A tryptophan on a helix near the C-terminus marks one edge of this site on a MarR family transcriptional regulator from Mycobacteroides. The rest mixes helical surface with loops bearing acidic and aromatic side chains. The binder is an antibody Fv. All structures and binding effects here are model predictions, and experiments might show something different.

Target: MAYESFTPGQKVLIEGMGDWVELALVHWHVQQSDPKAPLSTVQRNTLTLIRSLTDDGLFELGSYPPSASGFVRASDTEGALGQIADAYVNHFADGEWERKWLLNITPKGEQMAQPFMEAYRREWDAQSSE

Starting Fv: VH: QVQLQESGPGLVKPSETLSLTCTVSGFSIRNTYLHWVRQAPGKGLEWLGVIFGPSLTFYNTPFTSRLTISVDTSKNQFSLKLSSVTAADTAVYYCAREFLFSLDHWGQGTLVTVSS VL: EIVLTQSPDFQSVTPKEKVTITCRASQSVRKILHWYQQKPDQSPKLLIKHISELASGIPSRFSGSGSGTDFTLTINSLEAEDAATYYCQQEQYGSWTFGQGTKLEIK

In silico complex, binder last:
């Protein structure tokens, strides 16, 4: 019950505790929260969520280009959000948006995620095999 | 009880497609990370890929051009197809469930031999 | 990509010994390092999750520790049933990787 009622943002926080979060995974969690919504509604909500996560300092926006040794933080968050909006909305079928952009959880984000991870773990433990 | 069980042909000819199915029970495969891992004879474990049902997939880089993982939620099954196989693809293939970033349940494994 | 290098590759051991297996990562690993046990002709079994937390049903003679790039699995008083191959595993930077394995055999 607890996990299924988590917001897409809370689920993305949990995902970030394991690895960088691809834009496709953010889209997925928003889509699953309202599976009958039209694509335009899912896209609007996804972009709103990404902005909220970055503005609140919970995640850094960036990428992992082929020449890099690791996560590369975007130097211009607003510029990157604009590029995301264009690729994700105007070139959705292209699919390049899916894995090109990443969210990397910050220490503040980890702190925020911890109670949700713990609640999810307790839910799992309490639902022992029937 | 959480259970995973691999099934499929044990022998596949070179250049053909290796096709395996994992049948799961004791949990719903929707919103569950489900992995394929293989182990060549006498060798270590090699991660192949994962599906977060019904369709979100991530593949290990060497396999991105040959590997497809899919789910049939109505049968509580997920599947692996590996195209253009060679003798190097001979291995025991495992399906496994992820919970909170670890593989907490594994199938028993099935040996697939690639031989003419 | 993070490479995990285990040491030793193989060790012949006597029951009641304290056994230590190391896993060294090519880059710092935050929190996601797990250990699996694989007995002969069996599938792997989750042993230790998140560096130091015992998986369900695992005896207290097993423990895990470490941080950064250096991680350790310890068997405090080895039992004959602990003869197996042990793998460390991490997930970071979009990569799921296993160490090459450490095989323990009874002398």
């Amino acid at each position: 019950m607890a996990y299924e009622s988590f917001t897409p943002g809370q689920k993305v926080l949990i995902e970030g505790m394991g690895d960088w979060v691809e834009l496709a995974l953010v889209h997925w969690h928003v889509q699953q929260s309202d599976p009958k919504a039209p694509l335009s509604t899912v896209q609007r909500n996804t972009l709103t969520l990404i902005r909220s996560l970055t503005d609140d300092g919970l995640f850094e926006l960036g990428s992992y280009p082929p020449s890099a040794s690791g996560f590369v933080r975007a130097s211009d968050t607003e510029g990157a959000l604009g590029q995301i909006a264009d690729a994700y909305v105007n070139h959705f079928a292209d699919g390049e948006w899916e894995r090109k952009w990443l969210l990397n959880i910050t220490p503040k984000g980890e702190q925020m995620a911890q109670p949700f991870m713990e609640a999810y773990r307790r839910e799992w433990d309490a639902q022992s095999s029937e | 009880q959480v259970q995973l069980q691999e099934s499929g042909p044990g022998l596949v000819k070179p250049s053909e497609t290796l096709s395996l199915t994992c049948t799961v029970s004791g949990f719903s495969i929707r919103n569950t990370y489900l992995h394929w891992v293989r182990q060549a004879p006498g060798k270590g474990l090699e991660w192949l890929g994962v599906i977060f049902g019904p369709s979100l997939t991530f593949y290990n880089t060497p396999f991105t051009s040959r590997l497809t993982i899919s789910v049939d939620t109505s049968k509580n099954q997920f599947s692996l197809k590996l195209s253009s196989v060679t003798a190097a693809d001979t291995a025991v293939y495992y399906c496994a469930r992820e919970f909170l970033f670890s593989l907490d349940h594994w199938g028993q494994g099935t040996l697939v031999t690639v031989s003419s | 990509e993070i490479v995990l290098t285990q040491s030793p590759d193989f060790q012949s051991v006597t029951p009641k010994e304290k056994v230590t297996i190391t896993c060294r990562a090519s880059q710092s690993v935050r929190k996601i390092l797990h250990w699996y046990q694989q007995k002969p002709d069996q599938s792997p079994k989750l042993l230790i999750k998140h560096i130091s937390e015992l998986a369900s049903g695992i005896p207290s003679r097993f423990s895990g520790s470490g941080s950064g790039t250096d991680f350790t699995l310890t068997i405090n008083s080895l039992e004959a049933e602990d003869a197996a191959t042990y793998y460390c595993q991490q997930e970071q930077y979009g990569s799921w990787t296993f160490g090459q394995g450490t095989k323990l055999e009874i002398k």

Binder residues carry H: or L: for the heavy or light chain, target residues have no prefix, and numbering is sequential along each chain. The starting Fv is the current lead until a variant outranks it.

Introducing H:Y33L decreases predicted affinity. In CDR-H1, the tyrosine lies against E15 and hydrogen-bonds to it. The variant cannot be placed reliably, but leucine has no hydroxyl to offer a carboxylate, which probably explains the loss.

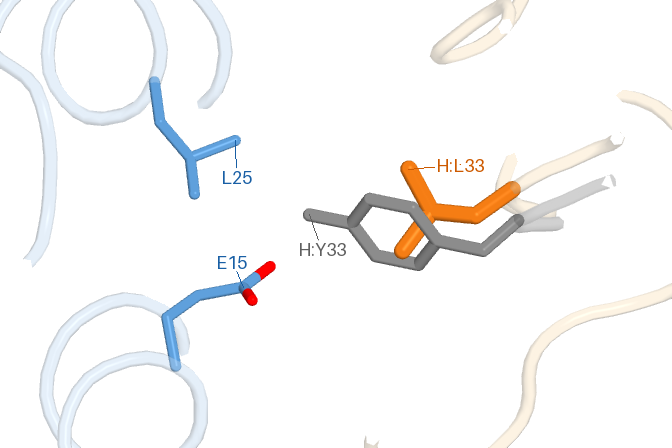
H:Y33L near E15 and L25, with the old side chain gray, the new one orange and target residues blue. Here and below, any dashes link polar atoms that lie close in one sampled model; the text goes by what most predictions agree on, which may be fewer bonds.

Consider H:L56D with L:R30G: expected affinity falls sharply. H:L56 in CDR-H2 only grazes A24 and L25, while L:R30 in CDR-L1 hydrogen-bonds to N104. Losing that bond could hurt, as could putting a charge beside nonpolar residues. With paired changes and an uncertain pose, we cannot tell which.

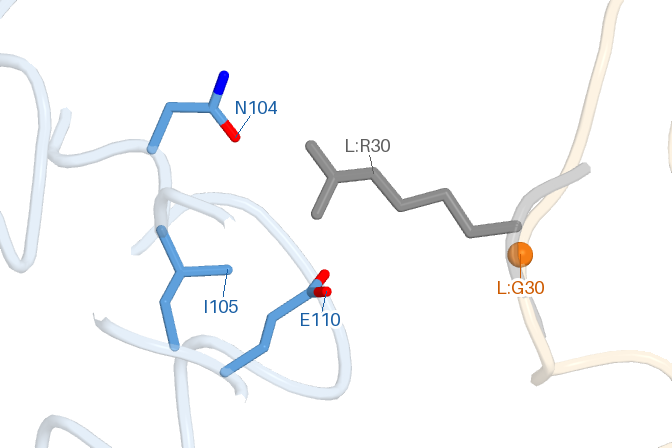
L:R30G, overlaid on the earlier pose, near N104, I105 and E110.

Computed against the current lead, H:F101Y is strongly negative for binding. This CDR-H3 phenylalanine nestles against I14, M17 and G18. No dependable pose emerges for the tyrosine, but the largely nonpolar patch seems a poor home for a hydroxyl.

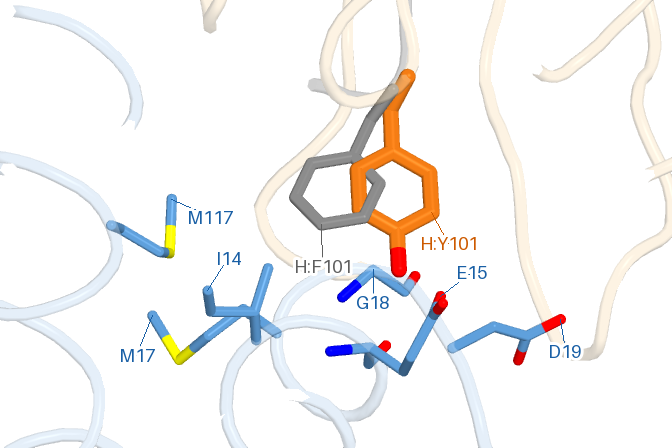
H:F101Y, overlaid on the earlier pose, near I14, M17 and G18.

For L:Q92Y, the predicted effect on binding is a large decrease. The CDR-L3 glutamine only brushes D19, and the variant's placement is unresolved, so the contacts do not explain the drop.

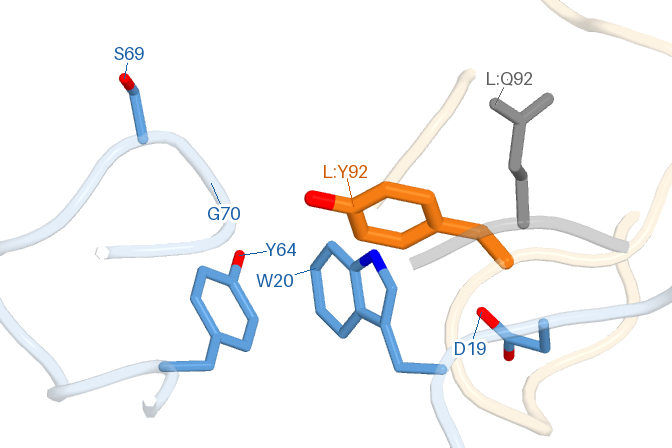
L:Q92Y, overlaid on the earlier pose, near D19, W20 and Y64.

Putting H:F99H into the binder greatly reduces modelled affinity. The phenylalanine, in CDR-H3, rests on Y120 and W124, the tryptophan at the site's edge. Where histidine would sit is unclear, though a smaller, more polar ring presumably covers these aromatics less well.

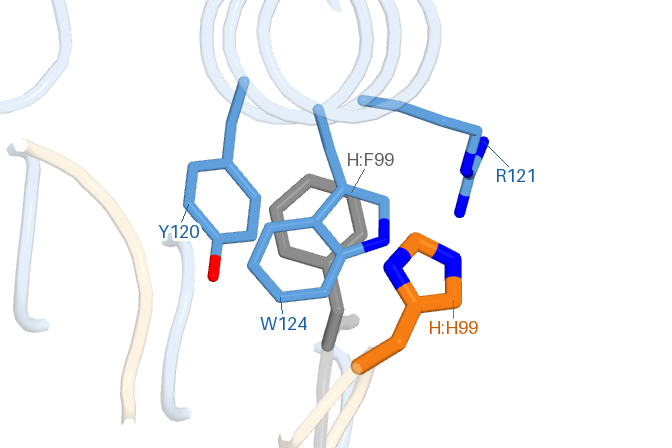
H:F99H beside Y120, R121 and W124.

Take H:F99Y at the same position: predicted affinity is lowered, though less than with histidine. This pose is also doubtful. Keeping the six-membered ring may preserve some packing on Y120 and W124, but the added hydroxyl appears to carry a cost.

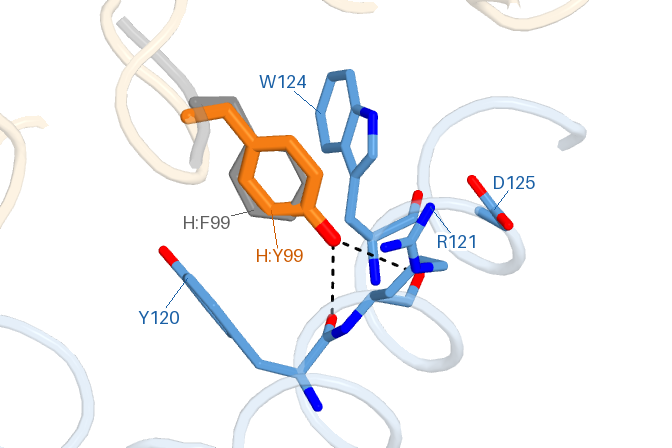
H:F99Y beside Y120, R121, W124 and D125.

L:Y93L computes as strongly positive for binding and gives us a new lead. Leucine keeps this CDR-L3 position's backbone hydrogen bond to D19 and its contact with W20, and also reaches L102. A compact, branched side chain may simply fit this hydrophobic corner better. Around it, L:R30 and L:Q92 settle against W20, and L:Q27 hydrogen-bonds to Y64. The gain comes despite losing H:F58's packing on E22, the L:E53 salt bridge to R121 and the L:G94 backbone bond to D19.

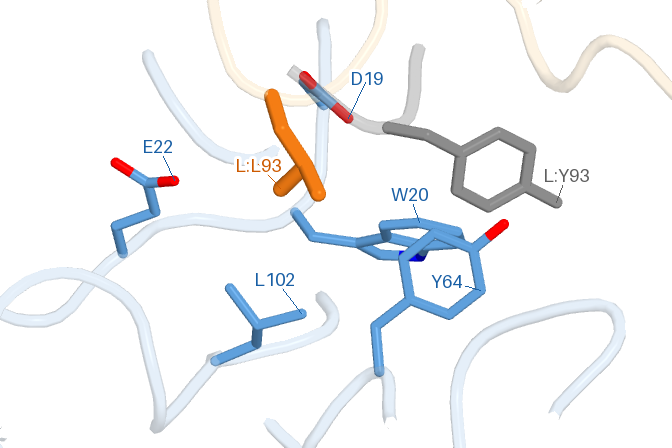
L:Y93L near D19, W20 and L102, with the old binder overlaid on the new pose.

For H:F99H with L:E91Q, the prediction is a decrease in binding from that lead. H:F99 spans Y120, R121 and W124, whereas histidine retains only W124. In CDR-L3, L:Q91 removes a negative charge beside D19 but hardly contacts it, and L:G94 regains its bond. Given its earlier result alone, the histidine is the likelier culprit.

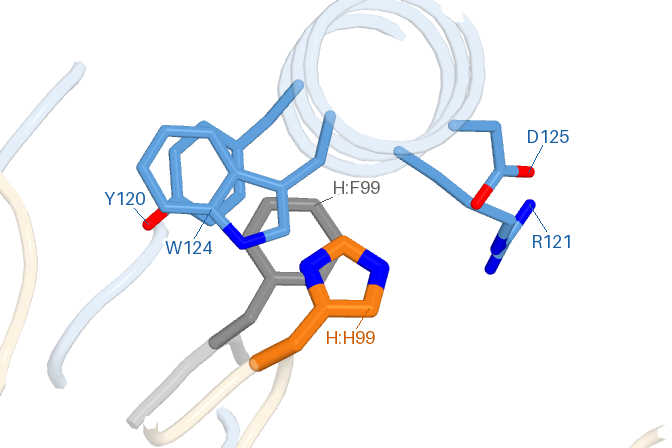
H:F99H with Y120, R121, W124 and D125.

Introducing H:F101Y into the current lead sharply decreases predicted affinity. This time we can see the tyrosine hydrogen-bonding to the side chain and backbone of E15 and lying against G18 and D19, having left M17. Elsewhere, H:R97 gains a bond to S128. The new bonds apparently cannot repay the lost hydrophobic contact and the cost of desolvating a hydroxyl.

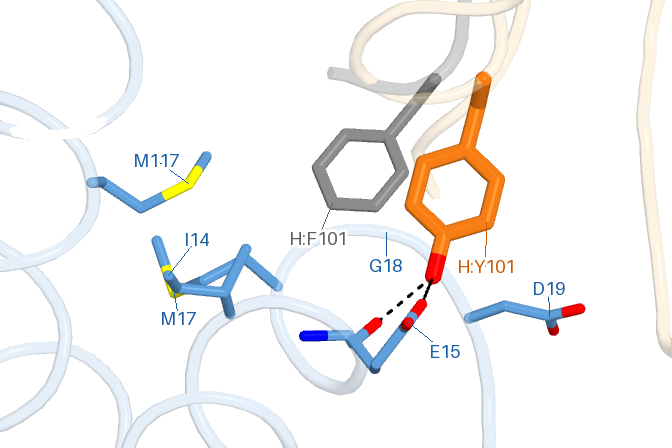
H:F101Y among E15, M17, G18 and D19.

Consider H:F58H with H:R97K: expected affinity rises, and both are carried forward. In CDR-H2, where phenylalanine merely skims E22, histidine hydrogen-bonds to it and leans on R99, plausibly a better match for charged neighbours. In CDR-H3, lysine touches W124 as arginine did. The H:T57 backbone gains a bond to R99, the L:E53 salt bridge and L:G94 bond return, and L:Q27 lets go of Y64. This step does not separate the two contributions.

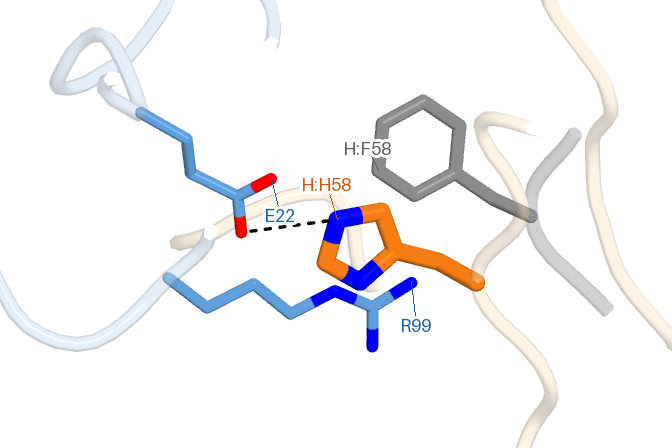
H:F58H beside E22 and R99.

Computed against the new lead, H:L56V is negative for binding. Leucine now lies on A24 and W28, while valine makes no consistent contact, probably because it is a carbon shorter. A new contact between H:Q1 and E130 does not compensate.

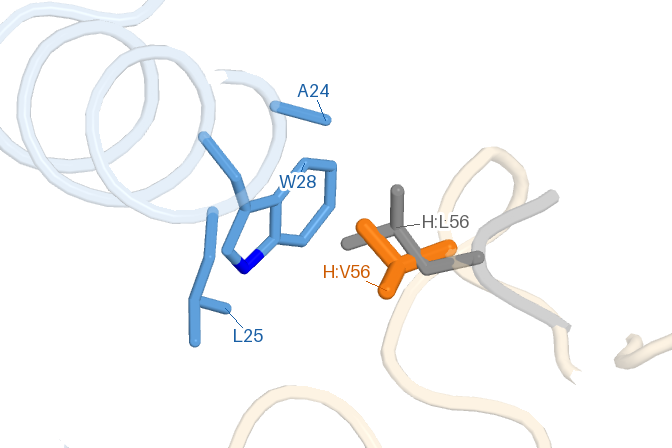
H:L56V near A24, L25 and W28.

For L:E91Q alone, the predicted effect is an increase in binding, and the change is kept. The glutamate presses against D19, acid against acid. Glutamine is nearly the same shape but neutral, and it hydrogen-bonds to D19, so repulsion likely becomes attraction. This supports blaming H:F99H for the earlier pair's result.

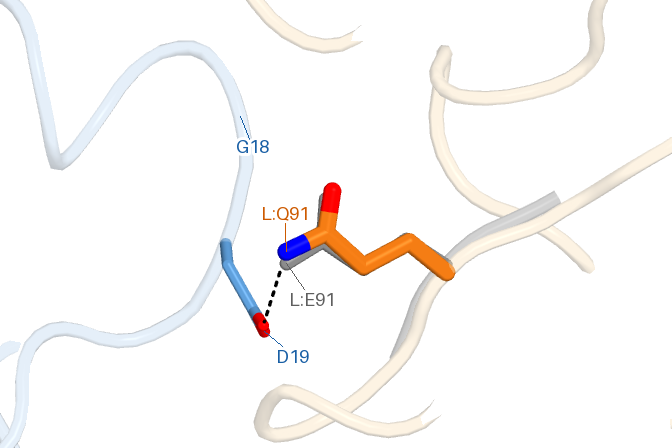
L:E91Q beside G18 and D19.

Introducing H:D104Y leaves modelled affinity about the same, so the current lead stands. The CDR-H3 aspartate scarcely reaches W124, whereas tyrosine packs against it. H:H105 also meets W124 and L:K31 meets M17, but H:F27 leaves W124 and H:R30 loses its hydrogen bond to Q32. Gains and losses seem to cancel.

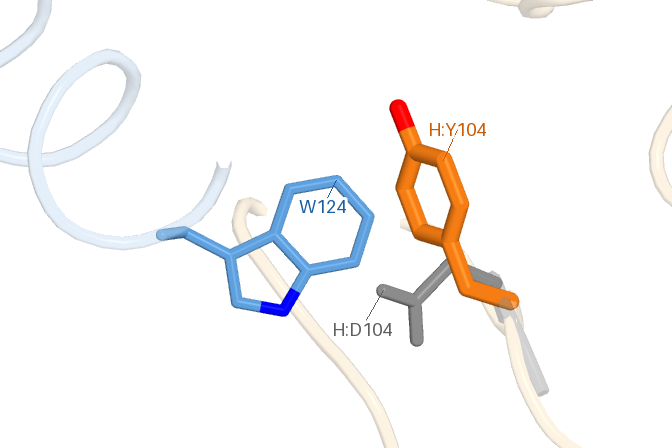
H:D104Y beside W124.

Take H:L56F with L:Q92D: relative to the current lead, predicted affinity is much lower. Phenylalanine trades leucine's W28 contact for A24 and L25. Aspartate gives up glutamine's packing on W20 and brings a negative charge near D19. L:I32 also loses G18, although L:K31 picks up D19 and N104, and L:Q91 packs against D19. Repulsion is a reasonable suspect, but neither change is tested alone.

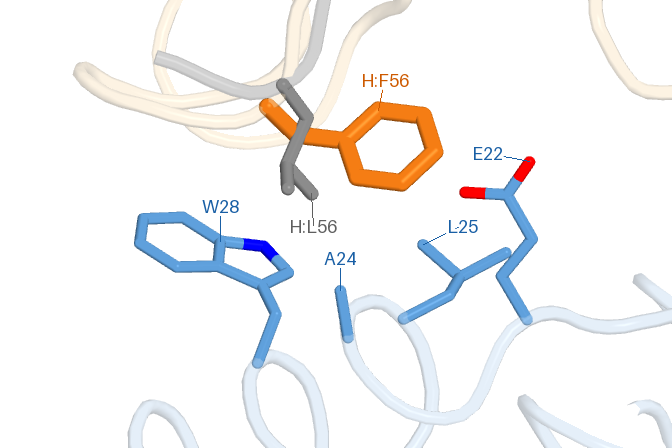
H:L56F near E22, A24, L25 and W28.

The best design overall carries H:F58H, H:R97K, L:E91Q and L:Y93L, and is predicted to bind far better than the start.

Its sequence: VH: QVQLQESGPGLVKPSETLSLTCTVSGFSIRNTYLHWVRQAPGKGLEWLGVIFGPSLTHYNTPFTSRLTISVDTSKNQFSLKLSSVTAADTAVYYCAKEFLFSLDHWGQGTLVTVSS VL: EIVLTQSPDFQSVTPKEKVTITCRASQSVRKILHWYQQKPDQSPKLLIKHISELASGIPSRFSGSGSGTDFTLTINSLEAEDAATYYCQQQQLGSWTFGQGTKLEIK

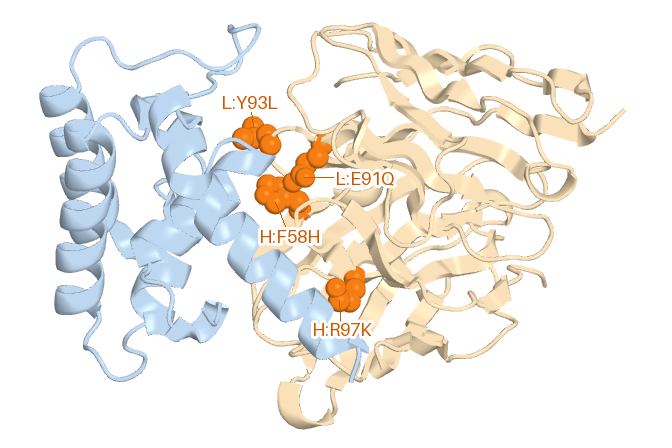
The whole final complex, with the target pale blue, the binder pale orange and side chains that differ from the start as orange spheres.

Against this target, the predictions favor a hydrophobic CDR-H3: phenylalanine at H:99 across Y120, R121 and W124, leucine beside it at H:100, and phenylalanine at H:101 against I14, M17 and G18. They prefer leucine to tyrosine at L:93, by W20, Y64 and L102, and leucine to valine at H:56, where it joins H:F52 and H:P54 on W28.

The target's acids appear best served by hydrogen-bond donors: tyrosine at H:33 for E15, glutamine at L:91 and the CDR-L3 backbone for D19, and histidine at H:58 for E22, this last tested only alongside lysine at H:97. The predictions argue against carboxylates near D19, tyrosine in place of glutamine at L:92, and more polar rings at H:99 or H:101, even when the new ring adds hydrogen bonds.